The binder covered an exposed strand edge and the neighboring hydrophobic surface on the THUMP domain of a probable tRNA sulfurtransferase from Bacillus velezensis.

Target sequence: EEICSLLKNIFGIQSFSLAIKCESKLEDIKKTALAAIEGEYKPGNTFKVETKRAYKQFELDTNAMNAEIGGHILKNTDGLTVDVKHPDIPLRIEIREEATFLTIRN

Starting minibinder, 77 residues: SYEIRISIYDKNGNTIANYIFRDGVLSLKISESVKNKKLRRFLYLVYRTLKEVLKVTTSPMALLRVVEKLVEEYRSQ

Predicted starting complex, target first:
């Protein structure tokens, strides 16, 4: 690796991320998920909701949660469709007892 | 306890800065490891820019796109 490249990387920015924290309540998660994707999607885009339930006593299981959030997004957007294999917008939801964390990009 | 967090990382995965929007307030925390003055000035520019954007929108993705654009401009220098 060249010296110039190394020096640039030492002082440079490699990446950045967005995380959205909300309460672990269904209505808060639905509102937060819609807000996140409304700012990202373009007509014709596809998305996938992937829920991880670290909080095992949460009121909905993983499949129900994916369907509920996915349905809410579809109802309140225009031109989005679901693609479980290669979504344009992977929406990840991690539900913990203390809070829920949403990420919409890698 | 709604919070939007945008984190900036160096090539080793170390956090350079965190921008946190919570309860209507935007805060910035810069890692003590950031010594470069040009980088520090850029991180404050991002902060000031996000404050202005927050006057017209609280969309998490709108904030992220602003950061994305500013980072691209920074890298091109």

The binder's first strand paired through backbone hydrogen bonds with the target between Gln14 and Lys21, while its second helix lay across target Ile13, Phe16, Leu18 and Ile20. However plausible, these structures and all the binding effects were computed, not measured. Each variant was compared with the parent sequence, the best design at that point, and its swaps were carried forward only if it came out ahead.

## Variant 1: N36S

N36S shortened a binder loop residue that rested against target Phe11. Predicted binding was essentially unchanged. Serine made no lasting contact with the target, suggesting that the asparagine's contact had contributed little.

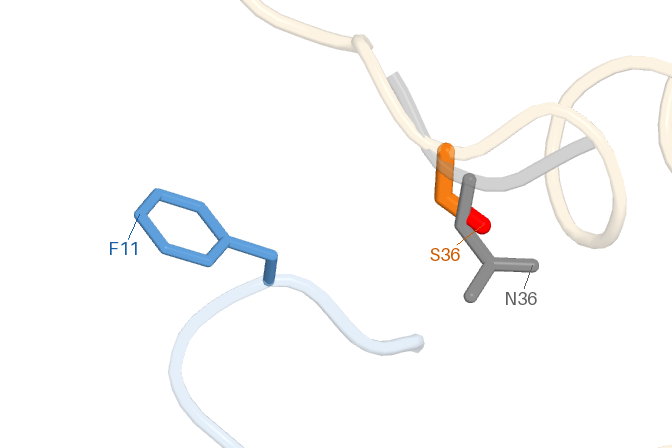
N36S beside target Phe11, with the old side chain in gray, the new one in orange and the target in blue. Only one of the repeated predictions is pictured each time, with dashes for its possible hydrogen bonds; a bond that most other predictions lack is treated as absent in the text.

## Variant 2: I8Q, F42W, P60W

I8Q and F42W replaced two binder residues touching target Ile13, and P60W replaced a proline against target Leu18 and Ile20. This variant came out behind in the prediction. Binder Gln8 now met target Phe16, while the tryptophans reached target Phe11 from position 42 and Leu18 and Ala36 from position 60. Lost packing around target Ile13 was a plausible cause, although no swap was isolated.

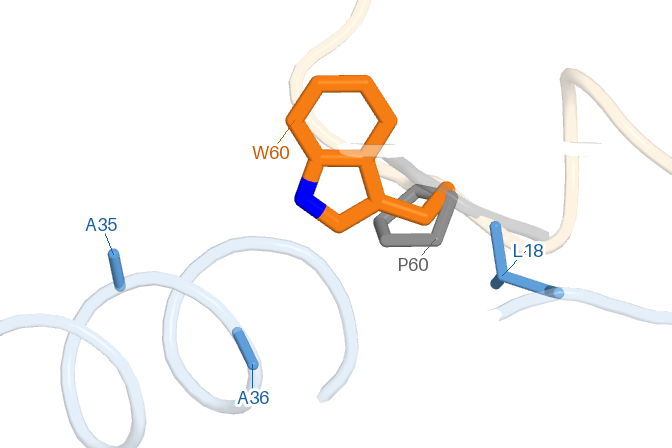
P60W with target Leu18, Ala35 and Ala36, the old binder overlaid on the new pose.

## Variant 3: L39A, F42N, S59N

L39A and F42N altered two residues of the binder's first helix that leaned on target Ile13; S59N altered a loop residue grazing target Gly39. Together they were predicted to impair binding. The binder shifted, its Asn42 meeting target Ile10 and its Asn59 hydrogen-bonding to the backbone of target Ala35. Smaller or more polar side chains probably covered target Ile13 less well.

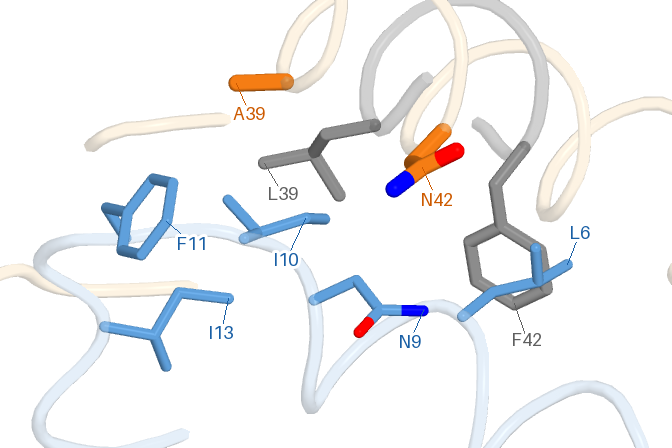
F42N and L39A near target Ile10, Phe11 and Ile13.

## Variant 4: S1Q

S1Q lengthened the binder's first residue, which only brushed target Lys21, Cys22 and Glu23. The prediction stayed about level. Glutamine also merely skimmed the surface, so this terminus probably lay too far out to matter.

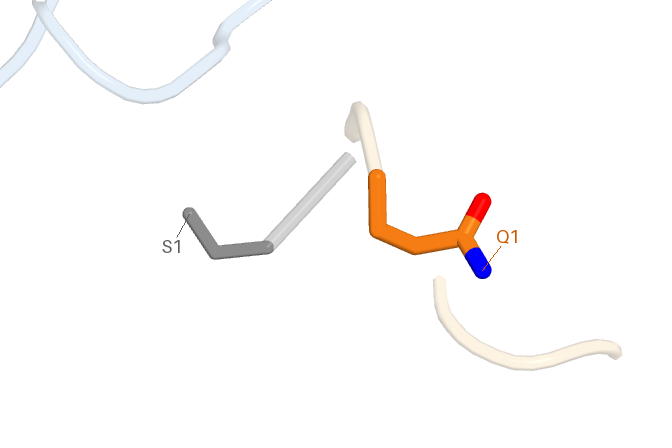
S1Q with the old binder overlaid on the new pose and no target residue near enough to draw.

## Variant 5: E3Q

E3Q removed the charge from binder Glu3, which lay against target Lys21 and paired with its backbone. Predicted binding held steady. Glutamine preserved both interactions, neither of which apparently required a negative charge.

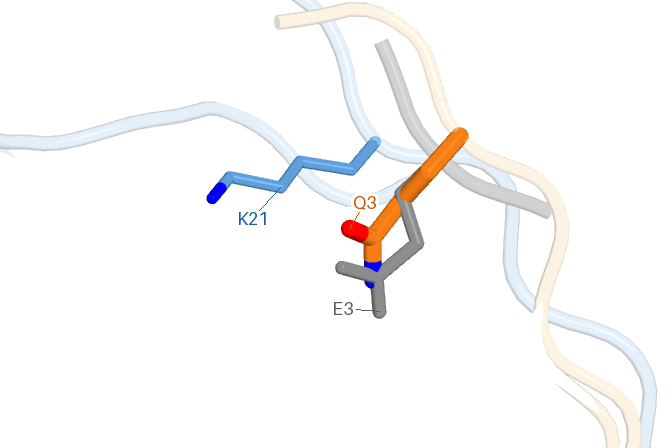
E3Q next to target Lys21.

## Variant 6: E3R

E3R reversed the charge of the same glutamate beside target Lys21. Predicted binding was weaker. Arginine kept the backbone pairing but brought two positive charges together. Since neutral glutamine had been tolerated, repulsion was a likelier explanation than loss of the acid.

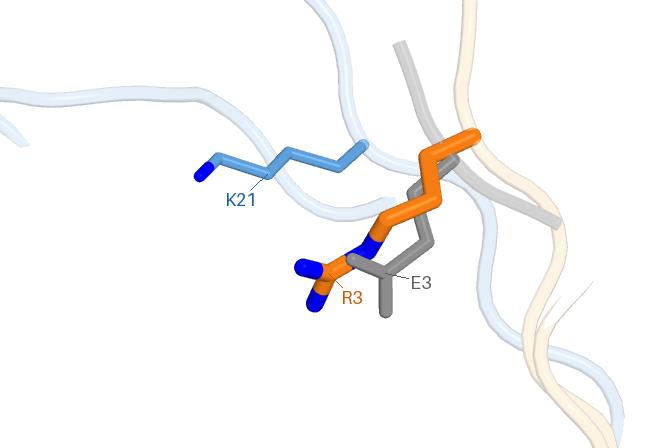
E3R next to target Lys21.

## Variant 7: Y2W

Y2W enlarged the ring of binder Tyr2, a loop residue resting on target Ile20. The swap was predicted to impair binding. Tryptophan retained that contact and added target Cys22, so the contacts did not explain the result.

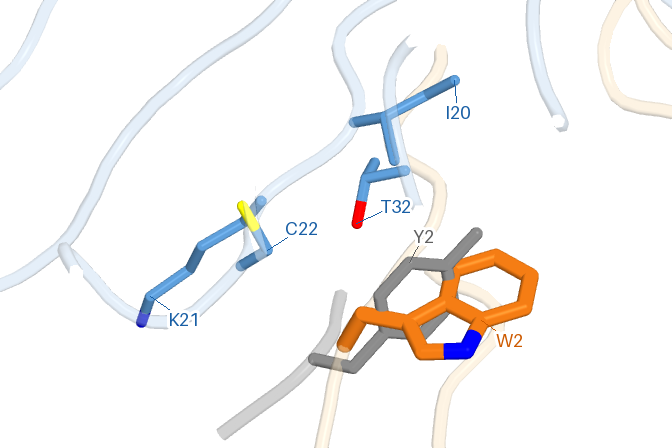
Y2W among target Ile20, Lys21, Cys22 and Thr32.

## Variant 8: Y2R

Y2R exchanged the same tyrosine on target Ile20 for a flexible, charged residue. In the prediction it fell behind the parent sequence. Arginine still reached that isoleucine, but its charge may have suited the hydrophobic partner poorly.

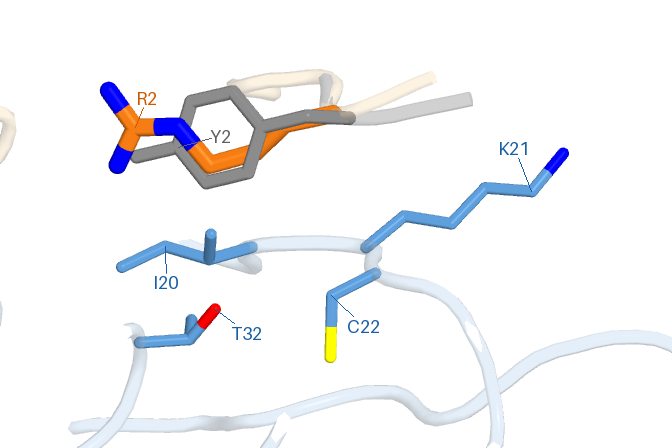
Y2R among target Ile20, Lys21, Cys22 and Thr32.

## Variant 9: Y2R, K11F, N36S

Y2R and N36S, at the contacts with target Ile20 and Phe11, were combined with K11F, which replaced a binder loop lysine touching target Asn9 and Gln14. The combination roughly tied in the prediction. The new phenylalanine spread across target Asn9, Gly12, Ile13 and Gln14. Because Y2R alone had been unfavorable and N36S neutral, the ring may have offset the arginine's cost.

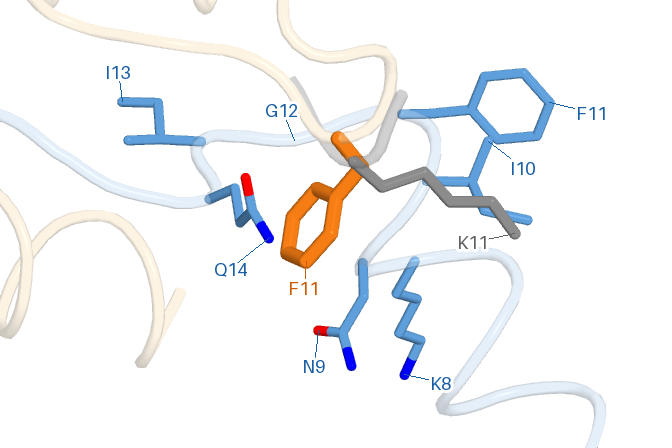
K11F along the target stretch from Lys8 to Gln14.

## Variant 10: L64Y

L64Y replaced a leucine in the binder's second helix that sat on target Phe16 and Leu18. Predicted binding was stronger, and the swap entered the parent sequence. Tyrosine kept both partners and added target Ser17 and Arg105. Its ring probably filled the hydrophobic site more fully, with a hydroxyl compatible with the polar rim.

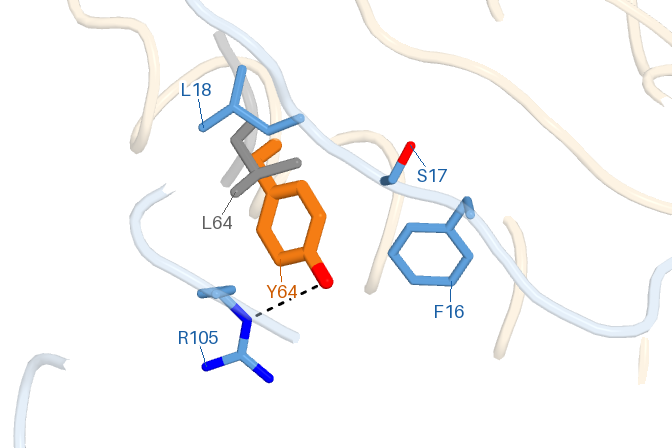
L64Y against target Phe16, Ser17, Leu18 and Arg105.

## Variant 11: F42Y

F42Y added a hydroxyl to binder Phe42, which contacted target Ile13. The variant came out behind in the prediction. Tyrosine held no stable target contact, perhaps because burying a hydroxyl against isoleucine would cost it water without supplying another hydrogen-bond partner.

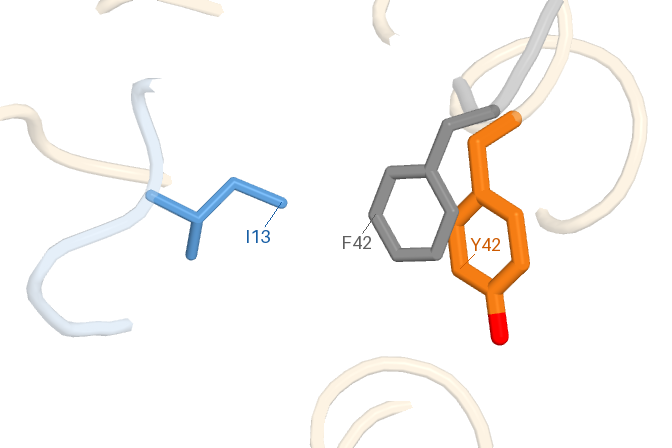
F42Y near target Ile13.

## Variant 12: Y2I, N36S, Y64L

Y2I replaced the binder tyrosine on target Ile20, and N36S changed a residue that by then lacked a regular partner. Y64L removed the ring spanning target Phe16, Ser17, Leu18 and Arg105. Predicted binding was far weaker. Binder Ile2 scarcely reached the target, and binder Leu64 lost target Ser17 and Arg105. Undoing L64Y likely explained part of the drop, with looser packing at position 2 possibly adding to it.

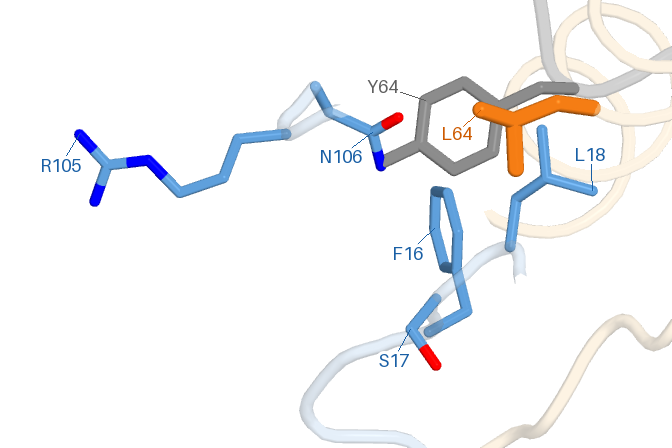
Y64L with target Phe16, Ser17, Leu18 and Arg105.

## Variant 13: Y2M, S7D, K11Y

Y2M changed the binder's contact with target Ile20, S7D a strand residue paired with target Ser17, and K11Y a lysine now just grazing target Gln14. The trio was predicted to improve binding, and all three swaps were kept. Methionine touched target Ile20 and Thr32, aspartate maintained the backbone pairing, and tyrosine covered target Lys8, Gly12, Ile13 and Gln14. Broader packing at both ends of the strand plausibly helped, but the contributions could not be separated.

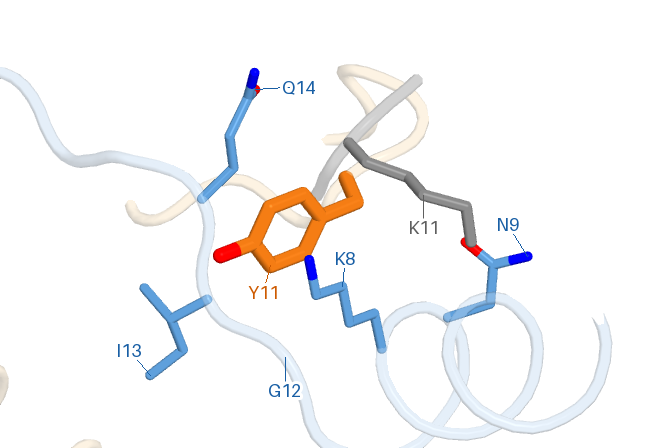
K11Y beside target Lys8, Gly12, Ile13 and Gln14.

## Variant 14: R5I

R5I replaced binder Arg5, whose backbone paired with target Ala19. This variant came out ahead in the prediction and became the parent sequence. Isoleucine kept the pairing and nestled against target Ala19 and Lys21, while binder Glu3 gained a salt bridge to that lysine. Isoleucine generally favors strands, and here it probably also helped by adding nonpolar contact and removing a positive charge near the lysine.

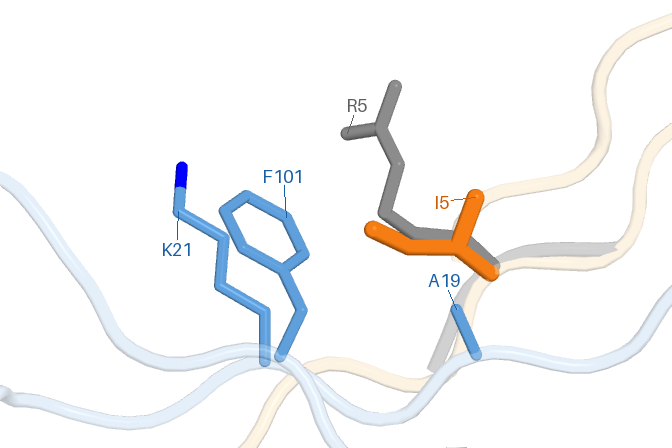
R5I with target Ala19, Lys21 and Phe101.

## Variant 15: I5R, N36S, Y64F

I5R removed the isoleucine on target Ala19 and Lys21, and N36S the asparagine then touching target Ile10 and Phe11. Y64F took the hydroxyl from the ring between target Phe16 and Arg105. Predicted binding weakened. Binder Arg5 placed positive charge near target Lys21, whose salt bridge disappeared, and binder Phe64 no longer reached target Arg105. Either change could have contributed.

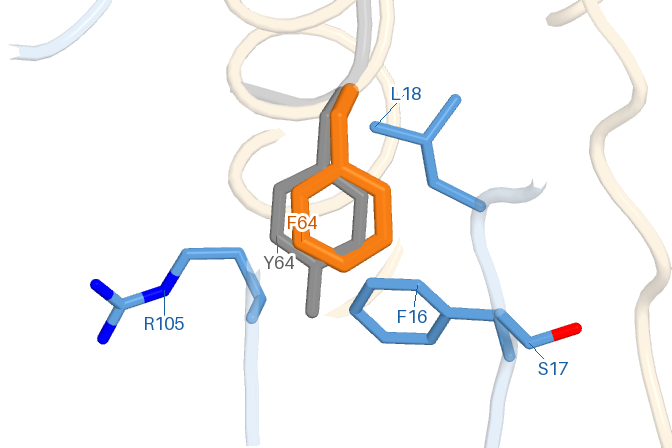
Y64F against target Phe16, Ser17, Leu18 and Arg105.

## Variant 16: R65P

R65P replaced an arginine in the binder's second helix that formed a salt bridge with target Glu40. The prediction hardly moved. Proline had no persistent target contact, though binder Ile6 picked up target Leu18. The bridge may have been worth little, or repacking may have compensated.

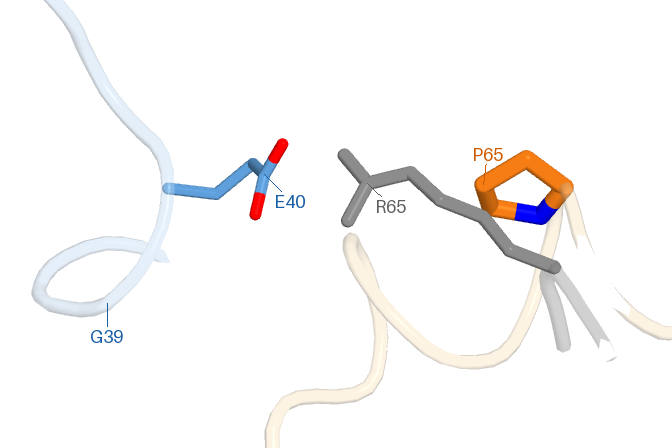
R65P near target Gly39 and Glu40.

## Variant 17: Y11H

Y11H put a smaller ring where binder Tyr11 covered target Lys8, Gly12, Ile13 and Gln14. Predicted binding remained comparable. Histidine lost target Ile13 but hydrogen-bonded to target Gln14, possibly an even trade.

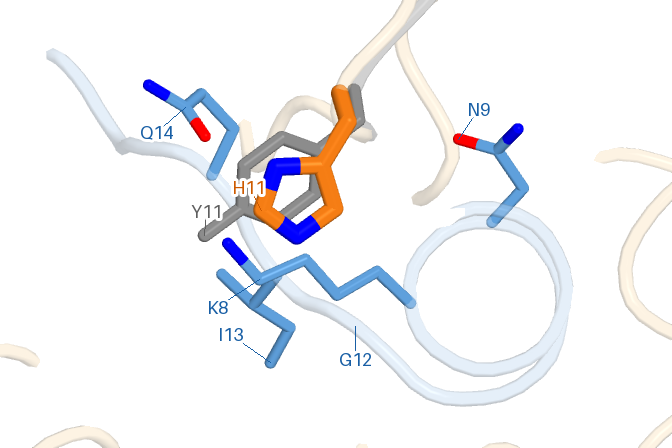
Y11H beside target Lys8, Gly12, Ile13 and Gln14.

## Variant 18: P60V

P60V replaced the binder proline seated on target Leu18 and Ile20. It came out neither ahead nor behind in the prediction. Valine kept both contacts, and its backbone hydrogen-bonded to target Glu40. Either compact nonpolar residue seemed adequate.

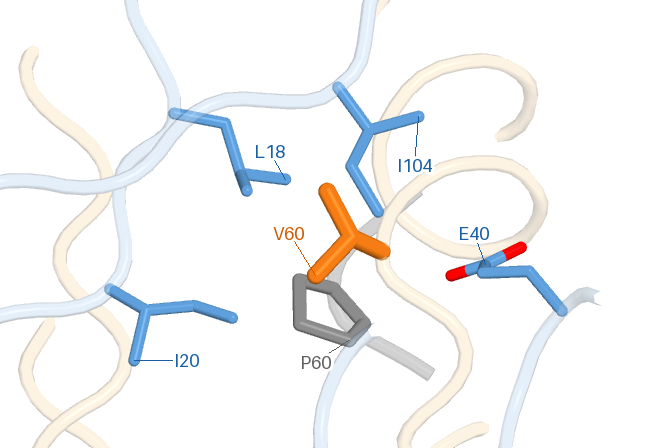
P60V with target Leu18, Ile20, Glu40 and Ile104, the old binder overlaid on the new pose.

## The resulting design

Variant 14 was the best overall, carrying Y2M, R5I, S7D, K11Y and L64Y. Its predicted binding was far stronger than the starting design's, and its interface was modelled with confidence.

Final sequence: SMEIIIDIYDYNGNTIANYIFRDGVLSLKISESVKNKKLRRFLYLVYRTLKEVLKVTTSPMALYRVVEKLVEEYRSQ

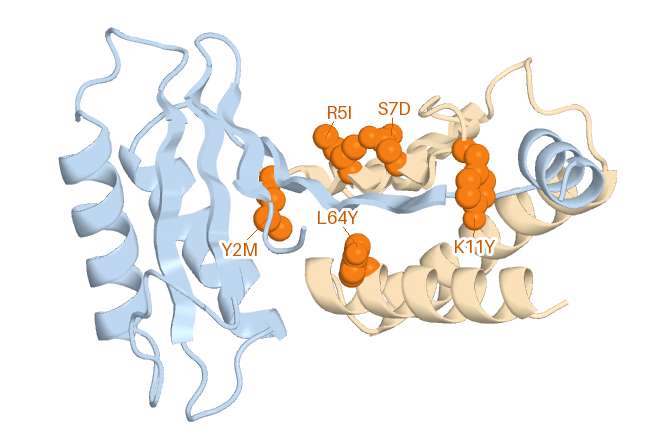
The final complex, with the target pale blue, the binder pale orange and side chains that differ from the start as orange spheres.

The predictions favored a binder that paired with the target's strand through positions 3, 5, 7 and 9 and covered the adjacent hydrophobic surface. The clearest preferences were tyrosine at binder position 64, reaching from target Phe16 and Leu18 to Arg105, and isoleucine at position 5. Beside target Lys21, position 3 accepted glutamate or glutamine. An aromatic ring at binder position 11, methionine at 2 and hydrophobic residues at 8 and 39 looked suitable, though that evidence came largely from combined swaps. Position 42 did best as phenylalanine, position 60 accepted proline or valine, and positions 1, 36 and 65 tolerated the swaps tried.

The predictions disfavored positive charge near target Lys21, tryptophan or arginine at binder position 2, and swaps that stripped hydrophobic cover from target Ile13.